# Substitutions in a nanobody designed against a tellurite resistance protein

Target, a tellurite resistance protein from Alphaproteobacteria: MSYVRWSRNVNSHKTPSNQRPEGLPDGVEPYRQSPVFTQDSVPDAFLQEHNTKDGVWAVIHVDSGKLFFEVPSTGTEKTLEAGDITVAEPVVPHRVEPIGAVSFWVEFWR

Starting nanobody, the binder: EVQLVESGGGTVQPGGSLRLSCEVSGTTSGLYAMGWDRQAPGKQRELVATITSGGGTNYADSVKGRFAISRDKDKNTVYLEMNNLKPEDTAVYYCDVRVFDLYEPLERHSWGQGTQVTVSS

In the starting complex, the binder's CDR1 and CDR2 lie along the target segment from Pro35 to Ala45. CDR3 reaches target Phe37, Phe46 and Phe108 and runs alongside the loop bearing target Lys53. All structures and binding effects described here are calculated, and none is measured. Numbering is sequential along each chain, without an antibody numbering scheme. Substitutions are always in the binder, and each candidate is compared with the template, the best design up to that point.

## L102F

L102F, in CDR3, is predicted to improve binding. Leu102 touches target Ala45, Phe46 and His50. Phenylalanine gives up Ala45, keeps the other two and reaches target Asn51, Thr52, Ala58, His94, Val106 and Phe108. The larger, flat ring probably fills a partly hydrophobic pocket that leucine only enters. This candidate becomes the template.

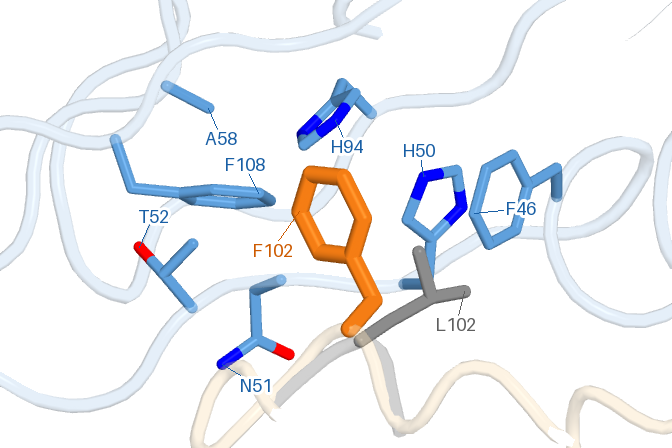
L102F, with the old side chain in gray, the new one in orange and target residues, including Phe46, His50, His94 and Phe108, in blue. Throughout, dashed lines are the polar contacts of just the one model drawn; the text goes by what most predictions agree on, which may be fewer bonds.

## S29E/Y32R/Y103A

S29E/Y32R/Y103A gives a predicted loss. In CDR1, Glu29 only grazes target Ala45, as serine does, while Arg32 keeps tyrosine's contacts with target Pro35 and Pro43 but loses Phe37. In CDR3, Ala103 retains the backbone hydrogen bond to target Lys53 without packing against it or target Thr52. Losing either aromatic ring could contribute.

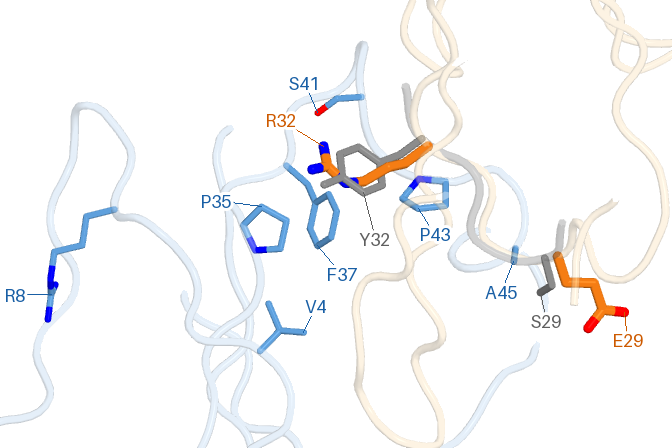
Y32R and S29E near target Pro35, Phe37, Pro43 and Ala45.

## Y103E

Y103E leaves predicted binding essentially unchanged. Glutamate loses the contact with target Thr52 but still rests against target Lys53 and bonds to its backbone. No salt bridge forms between them. The ring at this position appears dispensable, and the template keeps Tyr103.

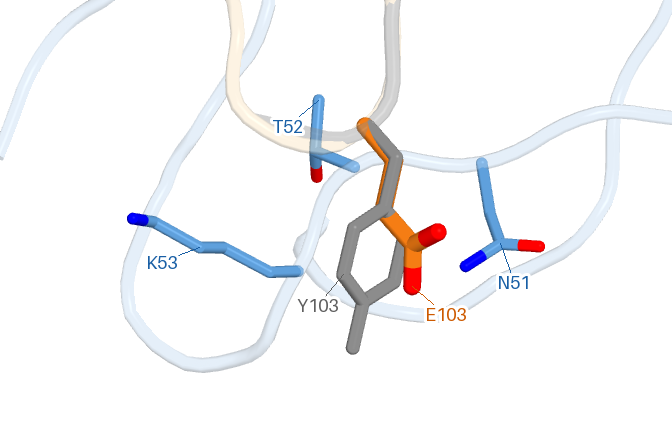
Y103E beside target Asn51, Thr52 and Lys53.

## S53K/G55F/F102Y

S53K/G55F/F102Y ranks level with the template and is not adopted. In CDR2, Lys53 trades serine's hydrogen bonds to the backbone of target Ser41 and Val42 for a backbone bond to target Asp40 and a salt bridge with target Asp44. Binder Lys73 loses its own bridge to Asp44, and Phe55 makes no lasting contact. Tyr102 keeps most of the pocket contacts, losing target Ala58 but hydrogen-bonding to target His94. These exchanges may offset one another.

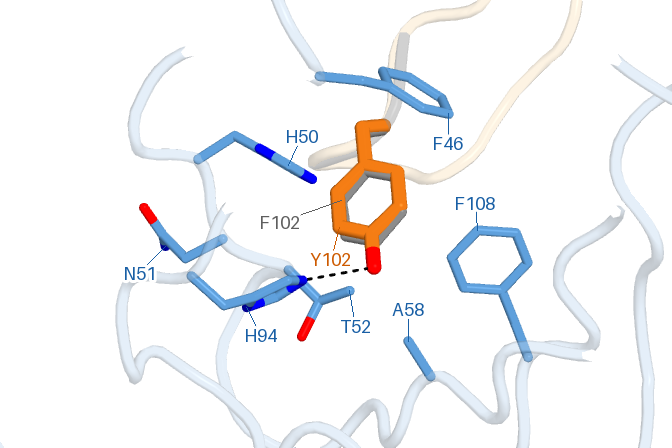
F102Y among target Phe46, His50, Ala58, His94 and Phe108.

## L31N

L31N is strongly disfavored by the calculation, which finds no reliable binding pose. Leu31 only brushes target Pro43 and Asp44, so its contacts do not explain the result. A polar amide here may disturb the conformation of CDR1.

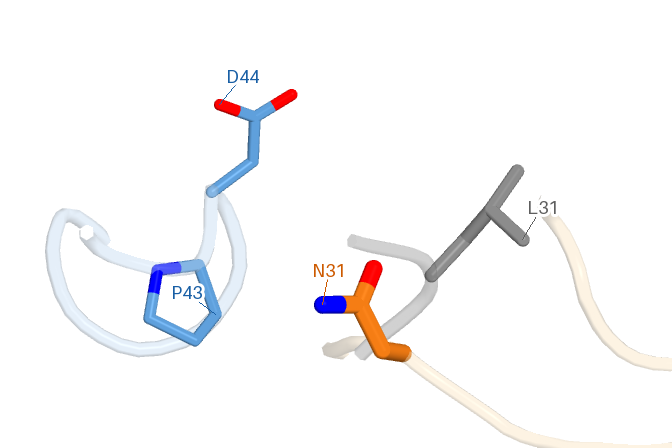
L31N near target Pro43 and Asp44.

## A33S/G54L/F100I

A33S/G54L/F100I is expected to reduce affinity sharply, and its placement on the target is uncertain. In the template, Ala33 has no stable contact, Gly54 bonds to the backbone of target Asp40, and Phe100 lies against target Ser34, Pro35, Phe37, Phe46 and Phe108. Isoleucine may cover that aromatic patch poorly, or leucine may crowd CDR2, but the effects cannot be separated.

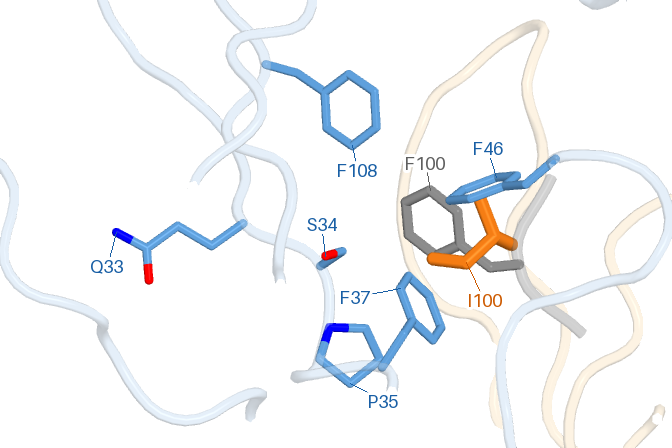
F100I with target Pro35, Phe37, Phe46 and Phe108.

## P105W

P105W produces a large predicted loss, with no dependable pose. Pro105, in CDR3, packs against target Phe108, and its backbone hydrogen-bonds to target Arg32. Tryptophan is much bulkier and lacks proline's restraint on the backbone, so it may both crowd the site and loosen the loop.

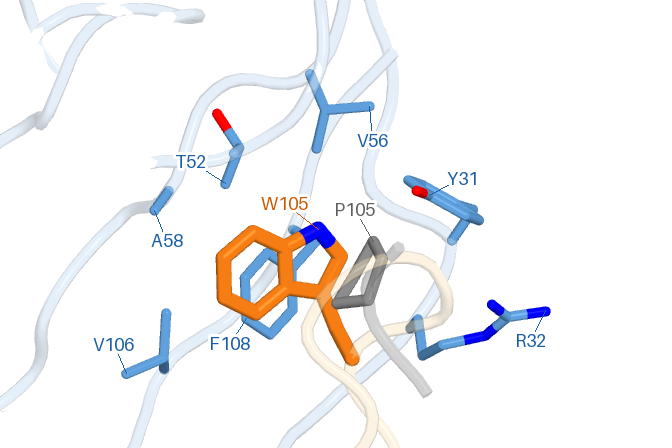
P105W laid onto the earlier design's pose, near target Arg32, Val56 and Phe108.

## Y103N

Y103N is neutral in the calculation. Asparagine keeps the packing and backbone bond with target Lys53, loses target Thr52 and adds a hydrogen bond to the backbone of target Asn51. As with glutamate, the side chain seems to matter little while the main chain stays paired. The template is retained.

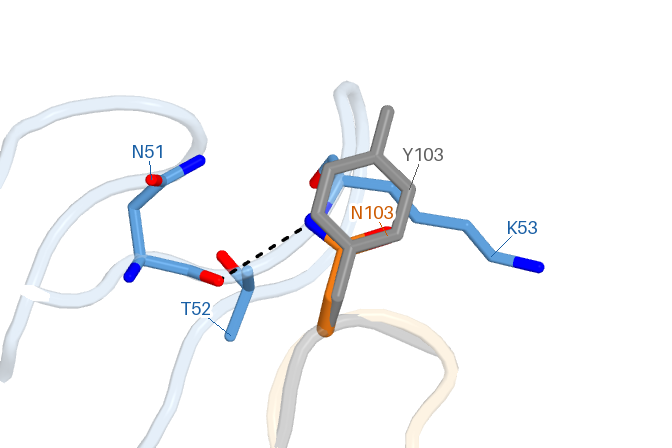
Y103N next to target Asn51, Thr52 and Lys53.

## G55H/D96M/P105W

G55H/D96M/P105W ranks far lower and adopts a different pose. His55 makes no persistent contact, and Met96, in CDR3, loses aspartate's hydrogen bond to target Tyr3. Trp105 now lies against target Arg32, Ser34, Pro35, Phe37 and Phe108, much of the surface that binder Phe100 covers in the template. Because P105W is strongly disfavored alone, it is the likeliest cause.

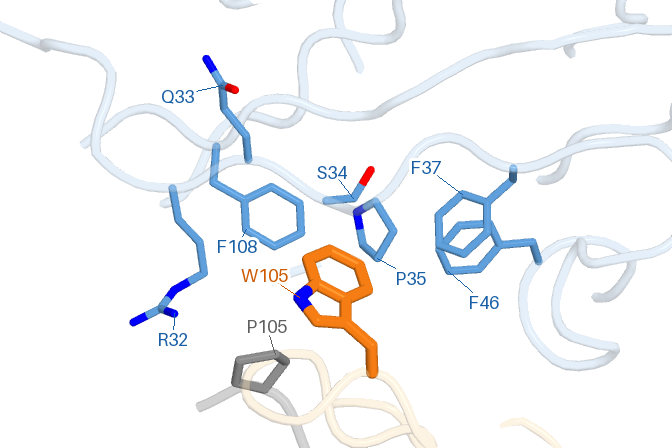
P105W with the old binder laid onto the new pose, near target Arg32, Pro35, Phe37 and Phe108.

## F100W/E104P/E107T

F100W/E104P/E107T, all in CDR3, is predicted to impair binding severely. Trp100 keeps most of phenylalanine's contacts but loses target Phe37. Pro104 gives up glutamate's salt bridge and hydrogen bond to target Lys53, and Thr107 only skims target Pro35, on which glutamate rests. The pose shifts, and binder Phe102 loses target Asn51, Thr52 and Ala58. Together the substitutions seem to unseat the loop.

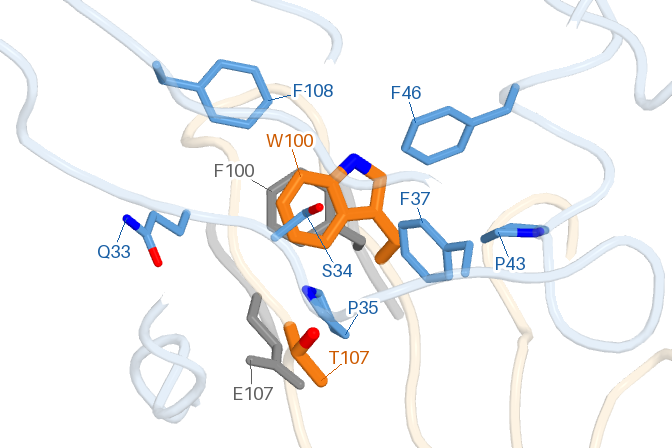
F100W and E107T near target Pro35, Phe37, Phe46 and Phe108.

## T52S/F102L/Y103N

The calculation disfavors T52S/F102L/Y103N. In CDR2, Ser52 touches target Asp40 and Ser41 but lacks threonine's hydrogen bond to the Asp40 backbone. Leu102 falls back to target Ala45, Phe46 and His50. Asn103 keeps a hydrogen bond to target Lys53, while binder Glu104 loses its bonds to that residue. Since Y103N alone is neutral and F102L reverses a predicted gain, the underfilled pocket probably accounts for much of the loss.

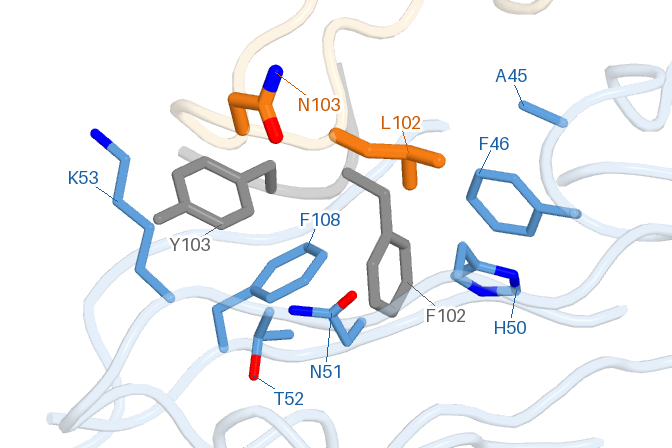
F102L and Y103N with target Phe46, His50, Lys53 and Phe108.

## Y32V/F100Y/E107I

For Y32V/F100Y/E107I the predicted loss is large, and no credible pose emerges. All three original residues touch target Pro35, and Tyr32 and Phe100 also share target Phe37. Removing one ring while adding a hydroxyl to the other may disrupt their joint packing, though no substitution is isolated.

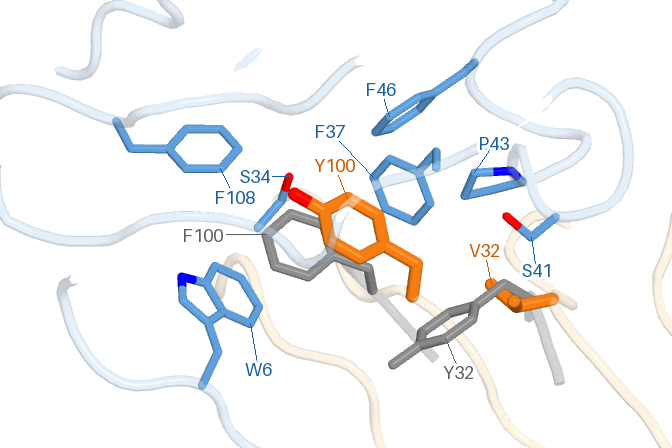
F100Y and Y32V near target Phe37, Pro43, Phe46 and Phe108.

## L31W/R98L/F102W

L31W/R98L/F102W is expected to reduce affinity substantially. Trp31, like leucine, has little contact with the target. In CDR3, Leu98 exchanges arginine's marginal contact with target Ser7 for packing on target Trp6. Trp102 hydrogen-bonds to target His94 but loses target Thr52, Ala58 and Phe108. Its double ring may be too large to seat fully, although the other substitutions could share responsibility.

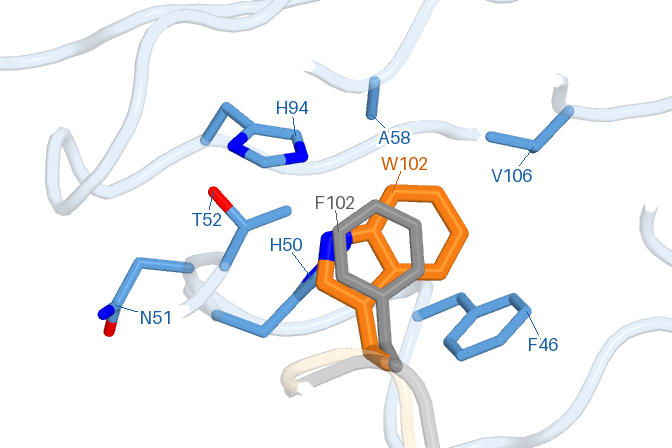
F102W among target Phe46, His50, Thr52, Ala58 and His94.

## G30A/G54A/Y103K

G30A/G54A/Y103K brings no appreciable change in predicted binding, so the template stands. Ala30, in CDR1, remains peripheral, and Ala54 keeps the backbone bond to target Asp40 while adding packing against it. Lys103 touches target Asn51 and Lys53 but loses the backbone pairing, and binder Glu104 loses its bonds to target Lys53. Closer contact around Asp40 may compensate.

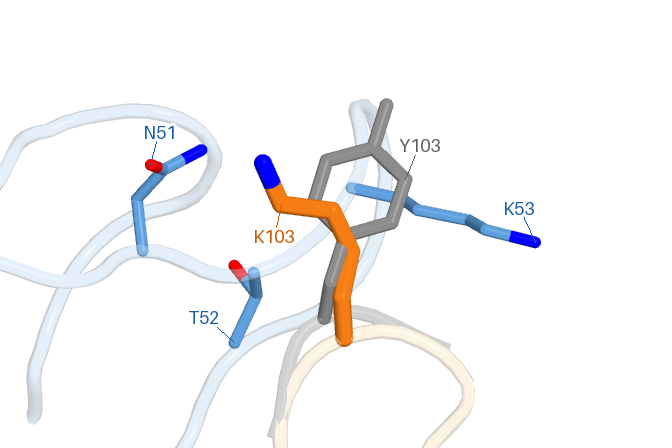
Y103K alongside target Asn51, Thr52 and Lys53.

## F100T

F100T ranks far below the template and cannot be placed reliably on the target. Threonine is small and polar, and presumably cannot replace a ring that spans target Pro35, Phe37, Phe46 and Phe108. This single substitution shows how heavily the predicted complex depends on Phe100.

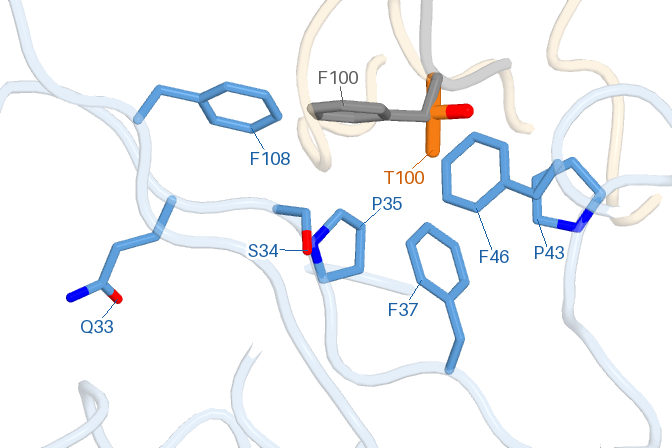
F100T laid onto the earlier design's pose, facing target Pro35, Phe37, Phe46 and Phe108.

## S53P/G56S/L106E

S53P/G56S/L106E gives a predicted gain. Pro53 packs against target Ser41 in place of serine's hydrogen bonds. Ser56 touches and hydrogen-bonds to target Asp40, where glycine has no lasting contact. In CDR3, Glu106 only grazes target Arg32, as leucine does. Binder Ser29 also draws closer to target Asp44 and Ala45, while Lys73 loses its salt bridge. A stiffer CDR2 that offers a hydroxyl to the carboxylate is a plausible explanation, though the contributions are unresolved. All three substitutions enter the template.

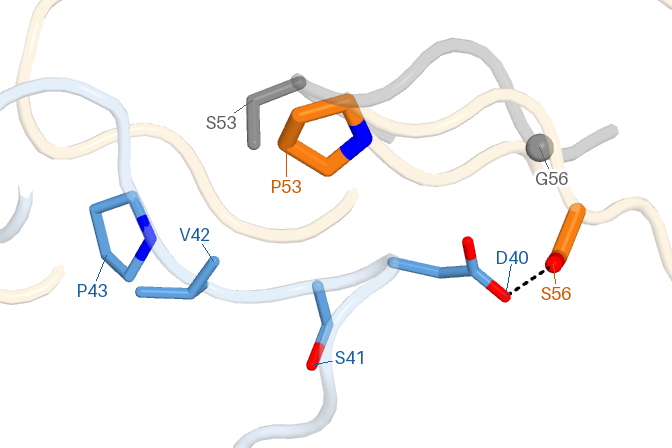
S53P and G56S beside target Asp40, Ser41, Val42 and Pro43.

## Y32D/T52S/S56T

Y32D/T52S/S56T is predicted to impair binding. Asp32 forms a salt bridge with target Arg8 but abandons target Pro35, Phe37 and Pro43. Ser52 and Thr56 both hydrogen-bond to target Asp40, with less packing than their predecessors. Binder Ser29 loses its backbone bonds to target Asp44 and Ala45, and binder Arg98 comes near the like-charged Arg8. The new ion pair apparently does not repay the lost packing and hydrogen bonds.

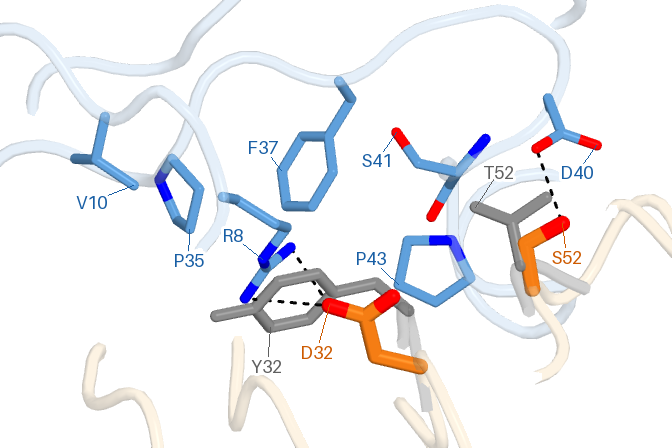
Y32D and T52S near target Arg8, Pro35, Phe37, Asp40 and Pro43.

## L31A/G54S/D96M

L31A/G54S/D96M is expected to enhance affinity. Ser54 keeps glycine's backbone bond to target Asp40, packs against that residue and adds hydrogen bonds to its backbone and side chain. Ala31 remains marginal, and Met96 loses aspartate's contact with target Trp6. Binder Tyr32 gains target Ser41 and Lys73 recovers its bridge to target Asp44, while Phe100 loses target Phe46. The serine is the most evident source of the gain, but it is not tested alone. All three substitutions are kept.

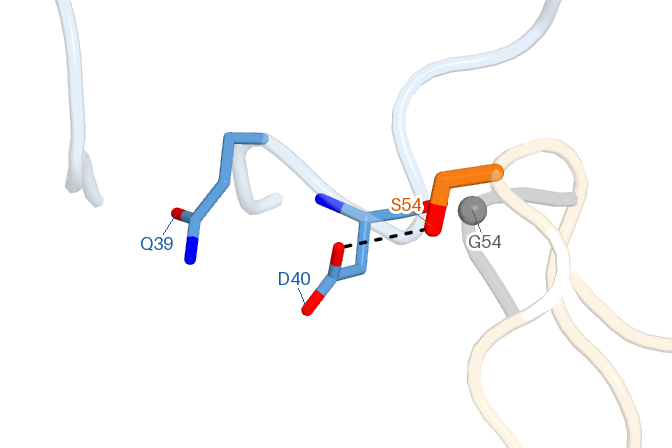
G54S next to target Gln39 and Asp40.

## Final design and preferences of the target

The best design is L31A/S53P/G54S/G56S/D96M/L102F/L106E. It ranks far higher than the starting nanobody, and its interface is predicted with confidence.

Final sequence: EVQLVESGGGTVQPGGSLRLSCEVSGTTSGAYAMGWDRQAPGKQRELVATITPSGSTNYADSVKGRFAISRDKDKNTVYLEMNNLKPEDTAVYYCMVRVFDFYEPEERHSWGQGTQVTVSS

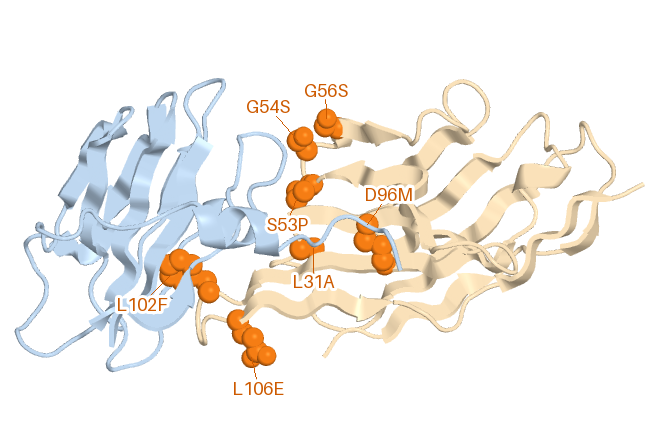
The final complex, with the target in pale blue, the binder in pale orange and the side chains that differ from the start as orange spheres.

The predictions favor phenylalanine at two CDR3 positions. Phe102 fills the pocket lined by target Phe46, His50, His94, Val106 and Phe108, where leucine appears too small, tyrosine tolerable and tryptophan doubtful. Phe100 covers target Pro35, Phe37 and Phe108, and every candidate replacing it ranks far lower. Binder Pro105 and Tyr32 flank this patch and are best retained, although Tyr32 is only replaced in combination.

Around target Asp40, the calculation favors a compact CDR2 with small hydroxyl-bearing residues at binder positions 52, 54 and 56 and proline at 53. Backbone bonds from binder Ser29 and salt bridges from binder Lys73 to target Asp44 and from binder Glu104 to target Lys53 complete the modelled interface. Position 103 accepts varied polar side chains without a predicted gain.

The predictions argue against a small polar residue at binder position 100, tryptophan at 105, asparagine at 31, and exchanging aromatic packing at 32 for a charge.